Client: The target is a Clostridia NTP pyrophosphohydrolase MazG-like domain-containing protein: MRQQITEEQVKAAVEKVIEKLYYRLEQKGFGTFSSRHEILGVMTEEYNELVEAVHTNNHQEMREELLDLAVGAIFSVACLDQRTVDW

The starting binder is a nanobody, numbered sequentially along its chain: QVQLAESGGGLVQPGGSLRLSCSASGGIQVFSYMGWYRQAPGKQRELVASIKGILDPTTNYADSVKGRFTISRDNVEKRVYLEMNNLKPEDTAVYYCNARNERGDYWGQGTQVTVSS

Folding the sequences together gives this model.
């Protein structure tokens, strides 16, 4: 049987994503991705960094890259919803 | 860069009330921890009250203020408040606002609260 985490532990992780999202917005602003290909390129770059963190057994780096992936996905959805992304 | 500013301090008689406010400017960061600290002359800075969490926030109070002080947060206006009731001379101090997340730890300049007859 798998070890389980609590709803409280999941909520704590969501709060870390929120913190990093607003940190990224402060550093980089609200400028939208210009194309679906830009979105894919950015997400692929973050994914490759996660792969490297796993292969080097770097827990902290893995955690940070997972946060970056989540933030990038959220921002990408926001851009898509505003129809600012070129198809 | 995020900057915190306190307001609402002043001189009040024992048994009186004050409401402190802390506002964040210069950035849009969100903080999972916000708190009020105080420092009396010749003493170390101490925690008065804190709010931890964004989604389901929980509060914590120093024993010396429990039941008299209330901390609250307005995420829309990016403010944190300290309602201080039934003030006592021992509450006299400079009160500081603190906001923290994994990426930063920010302090205001402080506001003086003086409780004296």

Where do they meet?

Consultant: On a mostly helical surface. The binder's CDR1 lies against target E19, Y22, Y23, L25, E26 and F30, its CDR2 against K11, V14 and E15, and its CDR3 against K16, E19, K20, Y23, R63 and E64. All structures and outcomes here are computed, so experiments could disagree. Each variant is compared with the template, the best design so far.

Client: In CDR2, L55 rests against target V14 and E15, and its backbone hydrogen-bonds to E15. Would L55→Y change binding?

Consultant: Yes, the predicted binding is weaker. The variant has no reliable pose, so its contacts are unknown. The ring may be too bulky here.

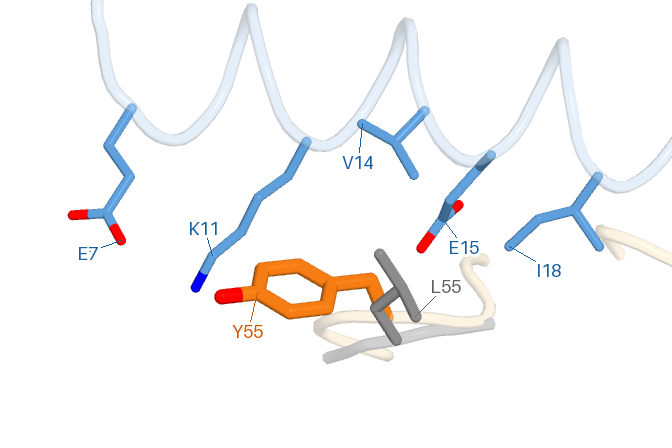
L55→Y, overlaid on the earlier design's pose near target K11, V14, E15 and I18, with the old side chain gray, the new one orange and target residues blue. Only one of the repeated predictions is pictured each time, with dashes for its possible hydrogen bonds; some don't hold up in repeat predictions, and the text doesn't count them.

Client: In CDR3, R103 touches target K20 and Y23 and forms a salt bridge with E64, but shares K20's positive charge. Would one anticipate poorer binding from R103→N?

Consultant: No, comparable binding is expected, so the template stays. Asparagine touches only Y23. Losing the repulsion may offset losing the salt bridge.

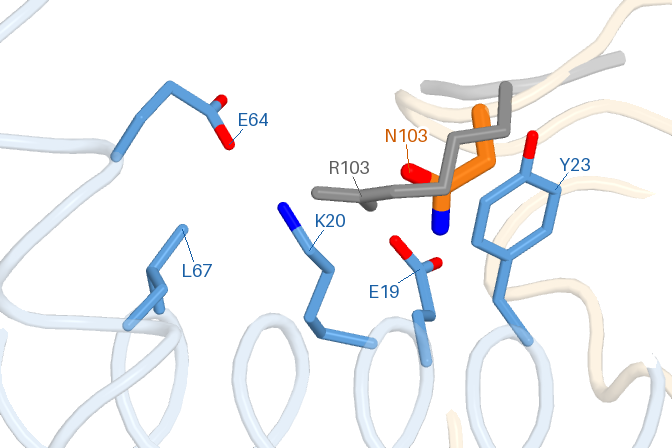
R103→N with target E19, K20, Y23, E64 and L67.

Client: G27, in CDR1, just grazes target E26. Is the G27→S variant a better binder?

Consultant: Yes, it is predicted to be better, and becomes the template. Serine hydrogen-bonds to E26, and the backbone of binder E102 gains a hydrogen bond to target E19. A small hydroxyl-bearing side chain plausibly suits the nearby carboxylate.

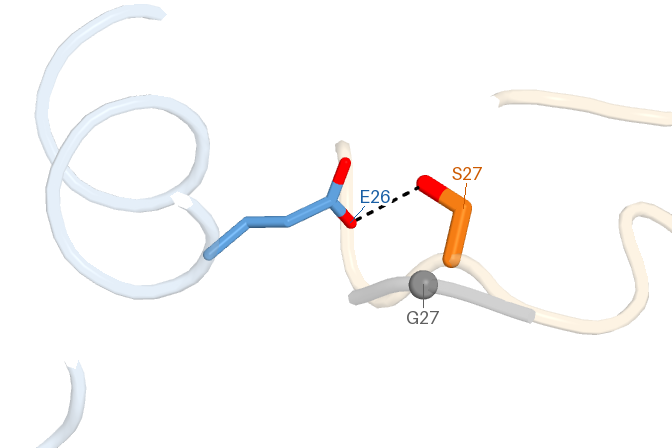
G27→S with target E26.

Client: F31, also in CDR1, has only slight contact with target E19. Should F31→Y be avoided?

Consultant: Not necessarily; it is neutral in the predictions, and we keep phenylalanine. Tyrosine likewise only brushes E19, so its hydroxyl apparently finds little to do.

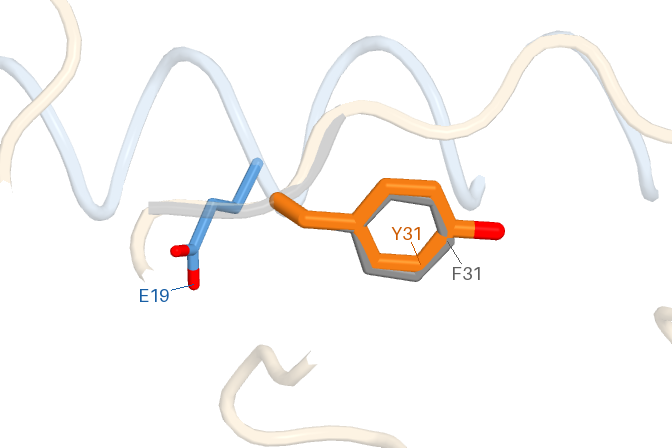
F31→Y with target E19.

Client: R103 still sits among target K20, Y23 and E64. Will R103→Y let the binder engage more strongly?

Consultant: Yes, the modelled binding is stronger, and this edit joins the template. Tyrosine lies against E19, K20 and Y23, while binder V30 gains contact with target I18. The salt bridge goes, but so does the repulsion. Since asparagine also removes the charge without benefit, the ring's broad contact probably matters.

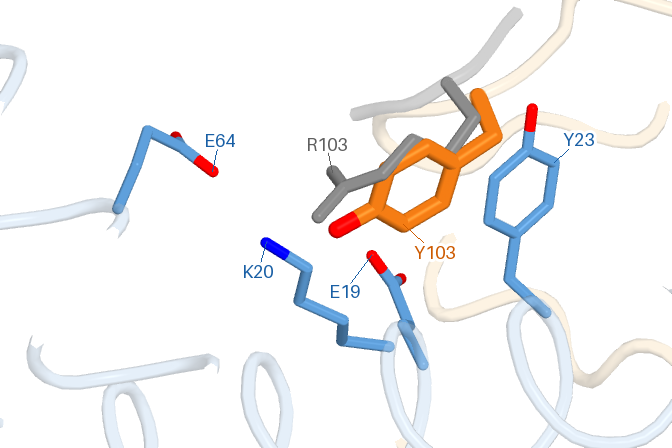
R103→Y with target E19, K20, Y23 and E64.

Client: If we make Y103→P, replacing that ring against target E19, K20 and Y23, do we lose affinity?

Consultant: Yes, predicted affinity falls sharply. Proline retains only Y23, and like charges draw close: binder D56 to target E8, and binder E102 to target E19. Besides offering less surface, proline may distort the loop's backbone.

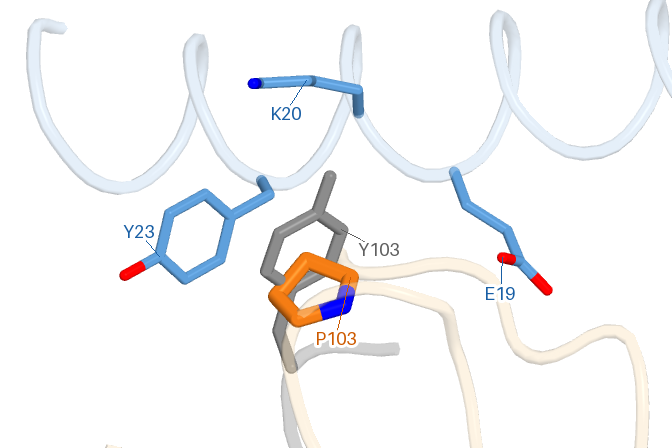
Y103→P with target E19, K20 and Y23.

Client: Would L55→I, at the leucine touching target V14 and E15, make any difference?

Consultant: Essentially none is predicted, so leucine stays. Isoleucine keeps those contacts and the backbone hydrogen bond to E15. A similarly sized aliphatic side chain seems to serve equally well.

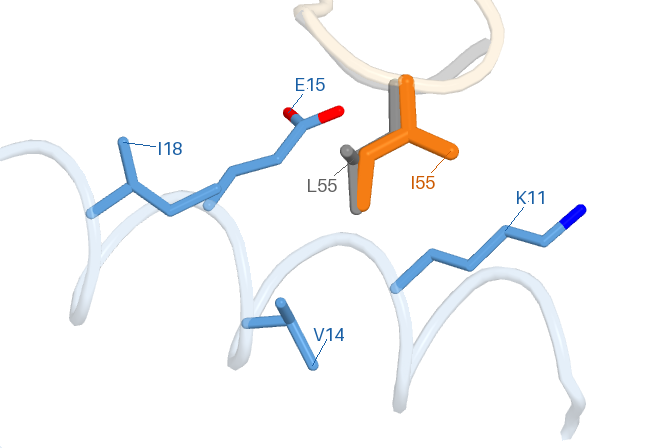
L55→I with target K11, V14, E15 and I18.

Client: Next door, D56 forms a salt bridge with target K11. Would you expect D56→Y to bind less well?

Consultant: No, the computed binding is comparable, and the template is unchanged. Tyrosine leans against K11 and its backbone hydrogen-bonds to E15, while binder L55 trades contact with target V14 and E15 for I18. These new contacts may make up for the salt bridge.

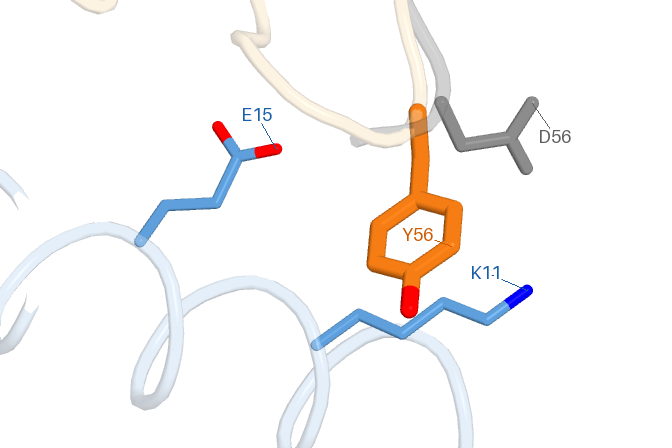
D56→Y with target K11 and E15.

Client: In CDR1, I28 nestles against target Y22, L25, E26 and F30, with a backbone hydrogen bond to E26. Does I28→L give a better binder?

Consultant: No, they are predicted to be on par, so isoleucine remains. Leucine loses Y22 but keeps the rest, and binder L55 picks up target I18. This largely hydrophobic patch appears to accept either shape.

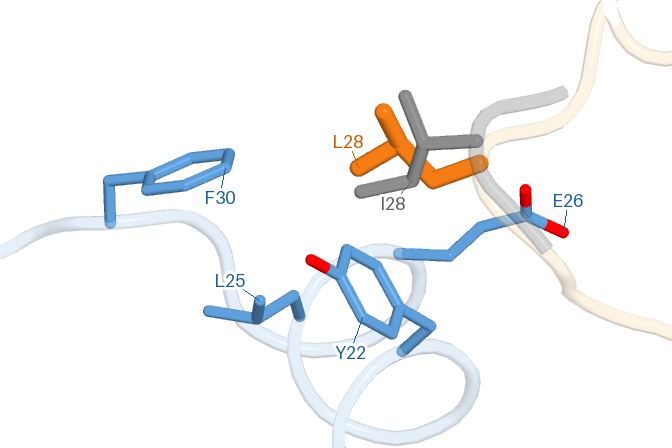
I28→L with target Y22, L25, E26 and F30.

Client: Should we avoid Y103→A, which removes the ring lying along target E19, K20 and Y23?

Consultant: Yes, predicted binding drops. Alanine reaches only Y23, and binder E102 comes close to the similarly charged target E19. A methyl group probably covers too little of this surface.

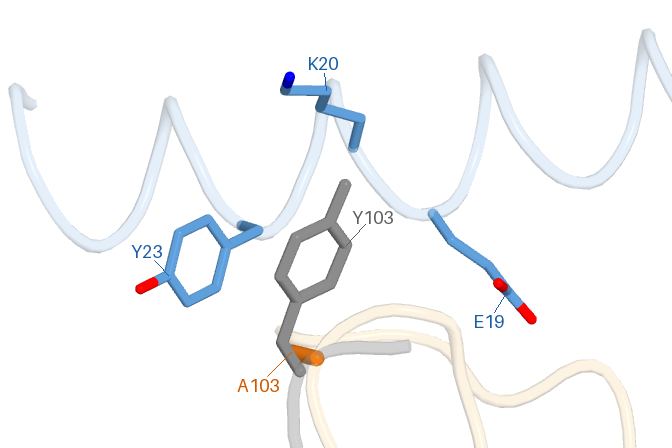
Y103→A with target E19, K20 and Y23.

Client: Binder G26, in CDR1, has no consistent contact with the target. Will G26→N strengthen binding?

Consultant: Yes, stronger binding is predicted, and the edit is carried into the template. Asparagine only skims target E26, so the contacts don't explain the gain. An effect on the loop's shape is one possibility.

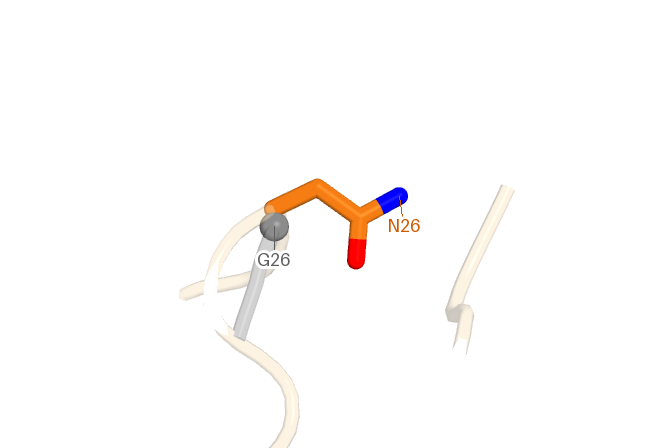
G26→N, with no target residue near enough to be drawn.

Client: L55 now touches target K11 as well as V14 and E15. Does L55→K cost us affinity?

Consultant: Yes, the modelled affinity falls. Lysine makes only glancing contact with E15 and loses the backbone hydrogen bond, though binder I28 gains contact with target Y22. No salt bridge forms, and a charged side chain probably sits poorly beside V14 and K11.

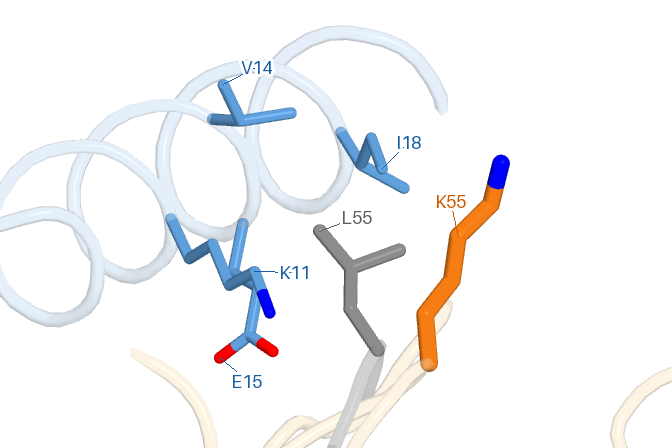
L55→K with target K11, V14, E15 and I18.

Client: Would Y103→N, in place of the tyrosine against target E19, K20 and Y23, alter binding?

Consultant: Yes, it is expected to weaken it. As with alanine, only Y23 is retained, and binder E102 nears the negative charge of target E19. Polarity alone seems no substitute for the ring.

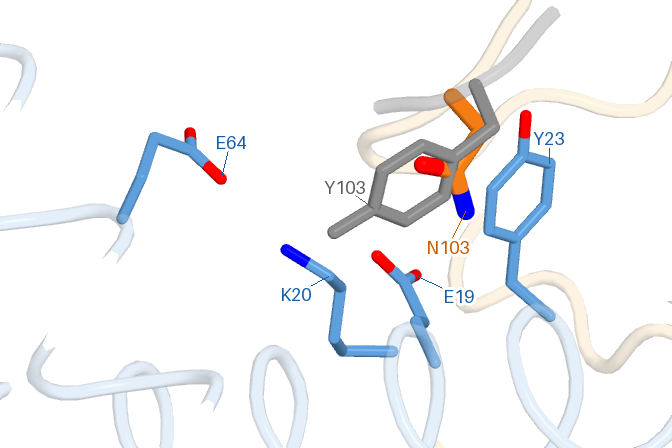
Y103→N with target E19, K20, Y23 and E64.

Client: In CDR1, Q29 touches target Y23 and hydrogen-bonds to E26. Would one anticipate weaker binding with Q29→F?

Consultant: Yes, much weaker binding is predicted. Phenylalanine contacts Y23 and E26, and binder I28 gains target Y22, but the hydrogen bonds to E26 from both position 29 and binder S27 disappear. Setting a nonpolar ring against a carboxylate while removing its partners is probably costly.

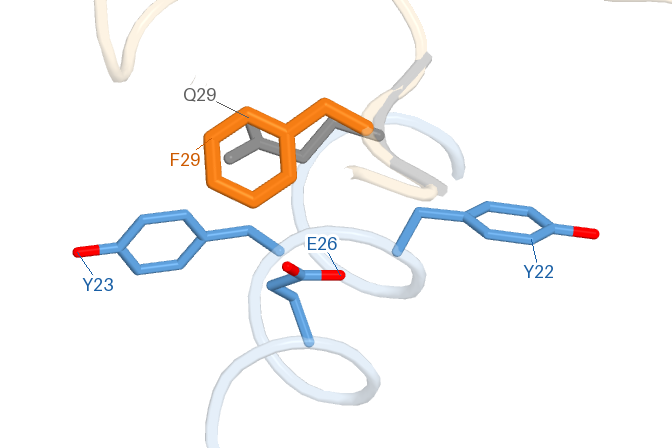
Q29→F with target Y22, Y23 and E26.

Client: Y103→R restores the original residue where tyrosine meets target E19, K20 and Y23. Is that variant better?

Consultant: No, it is predicted to be poorer. Arginine touches K20 and Y23 but misses E19, and here forms no salt bridge with E64. Its charge is again close to K20's, which likely counts against it.

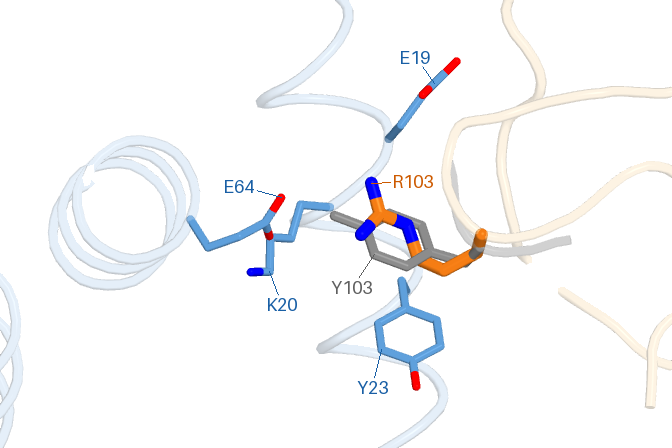
Y103→R with target E19, K20, Y23 and E64.

Client: In CDR2, I54 rests on target E15 and hydrogen-bonds to it through the backbone. Is I54→L one to avoid?

Consultant: Not necessarily; the predicted effect is neutral, and isoleucine stays. Leucine keeps both interactions and also reaches target I18. The backbone bond, available to either residue, may matter more than the branching.

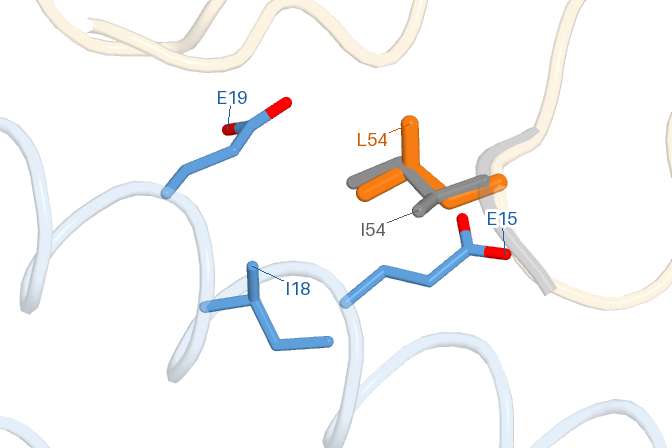
I54→L with target E15, I18 and E19.

Client: Will Y103→W, another aromatic against target E19, K20 and Y23, give a firmer hold?

Consultant: No, a weaker one is predicted. Tryptophan touches the same residues, but the backbone of binder E102 loses its hydrogen bond to target E19. The larger ring may nudge the loop out of place.

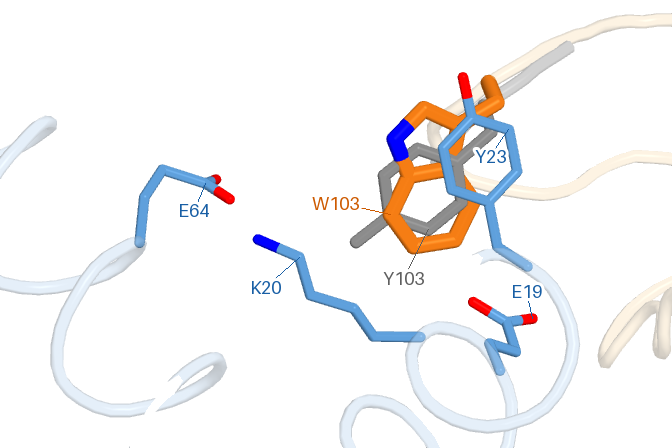
Y103→W with target E19, K20, Y23 and E64.

Client: Which design comes out best overall?

Consultant: The one carrying G26→N + G27→S + R103→Y. It is predicted to bind far better than the starting nanobody, with moderate confidence in the modelled interface.

Its sequence is: QVQLAESGGGLVQPGGSLRLSCSASNSIQVFSYMGWYRQAPGKQRELVASIKGILDPTTNYADSVKGRFTISRDNVEKRVYLEMNNLKPEDTAVYYCNARNEYGDYWGQGTQVTVSS

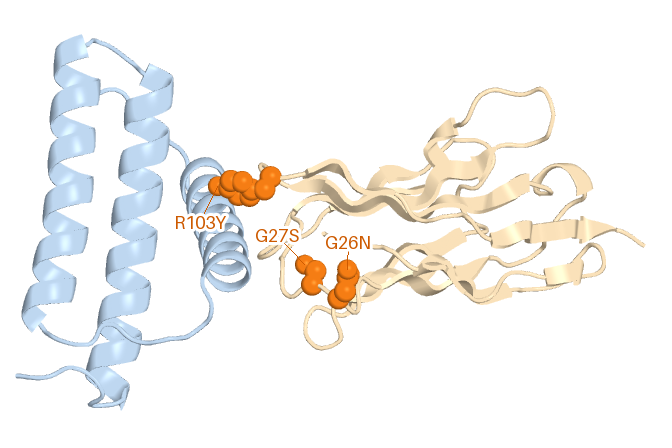
The whole final complex, with the target pale blue, the binder pale orange and the side chains that differ from the start as orange spheres.

Client: So what does this target want from a binder?

Consultant: In CDR1, the predictions favor hydrogen-bonding partners for target E26, supplied by S27 and Q29, and an aliphatic residue at 28 against target L25 and F30. They also prefer asparagine to glycine at binder position 26, for unclear reasons.

In CDR2, they favor isoleucine or leucine at 54 and 55, with backbone hydrogen bonds to target E15. Position 56 accepts aspartate or tyrosine beside target K11.

In CDR3, they favor tyrosine at 103, spanning target E19, K20 and Y23. Binder V30, S32, N101 and E102 also carry the modelled interface, with S32 hydrogen-bonding to target E19 and E102 forming salt bridges with target K16 and R63, but no variant tests them.

The predictions argue against tyrosine or lysine at 55, against trading tyrosine 103 for alanine, asparagine, arginine or tryptophan, and most strongly against proline at 103 or phenylalanine at 29.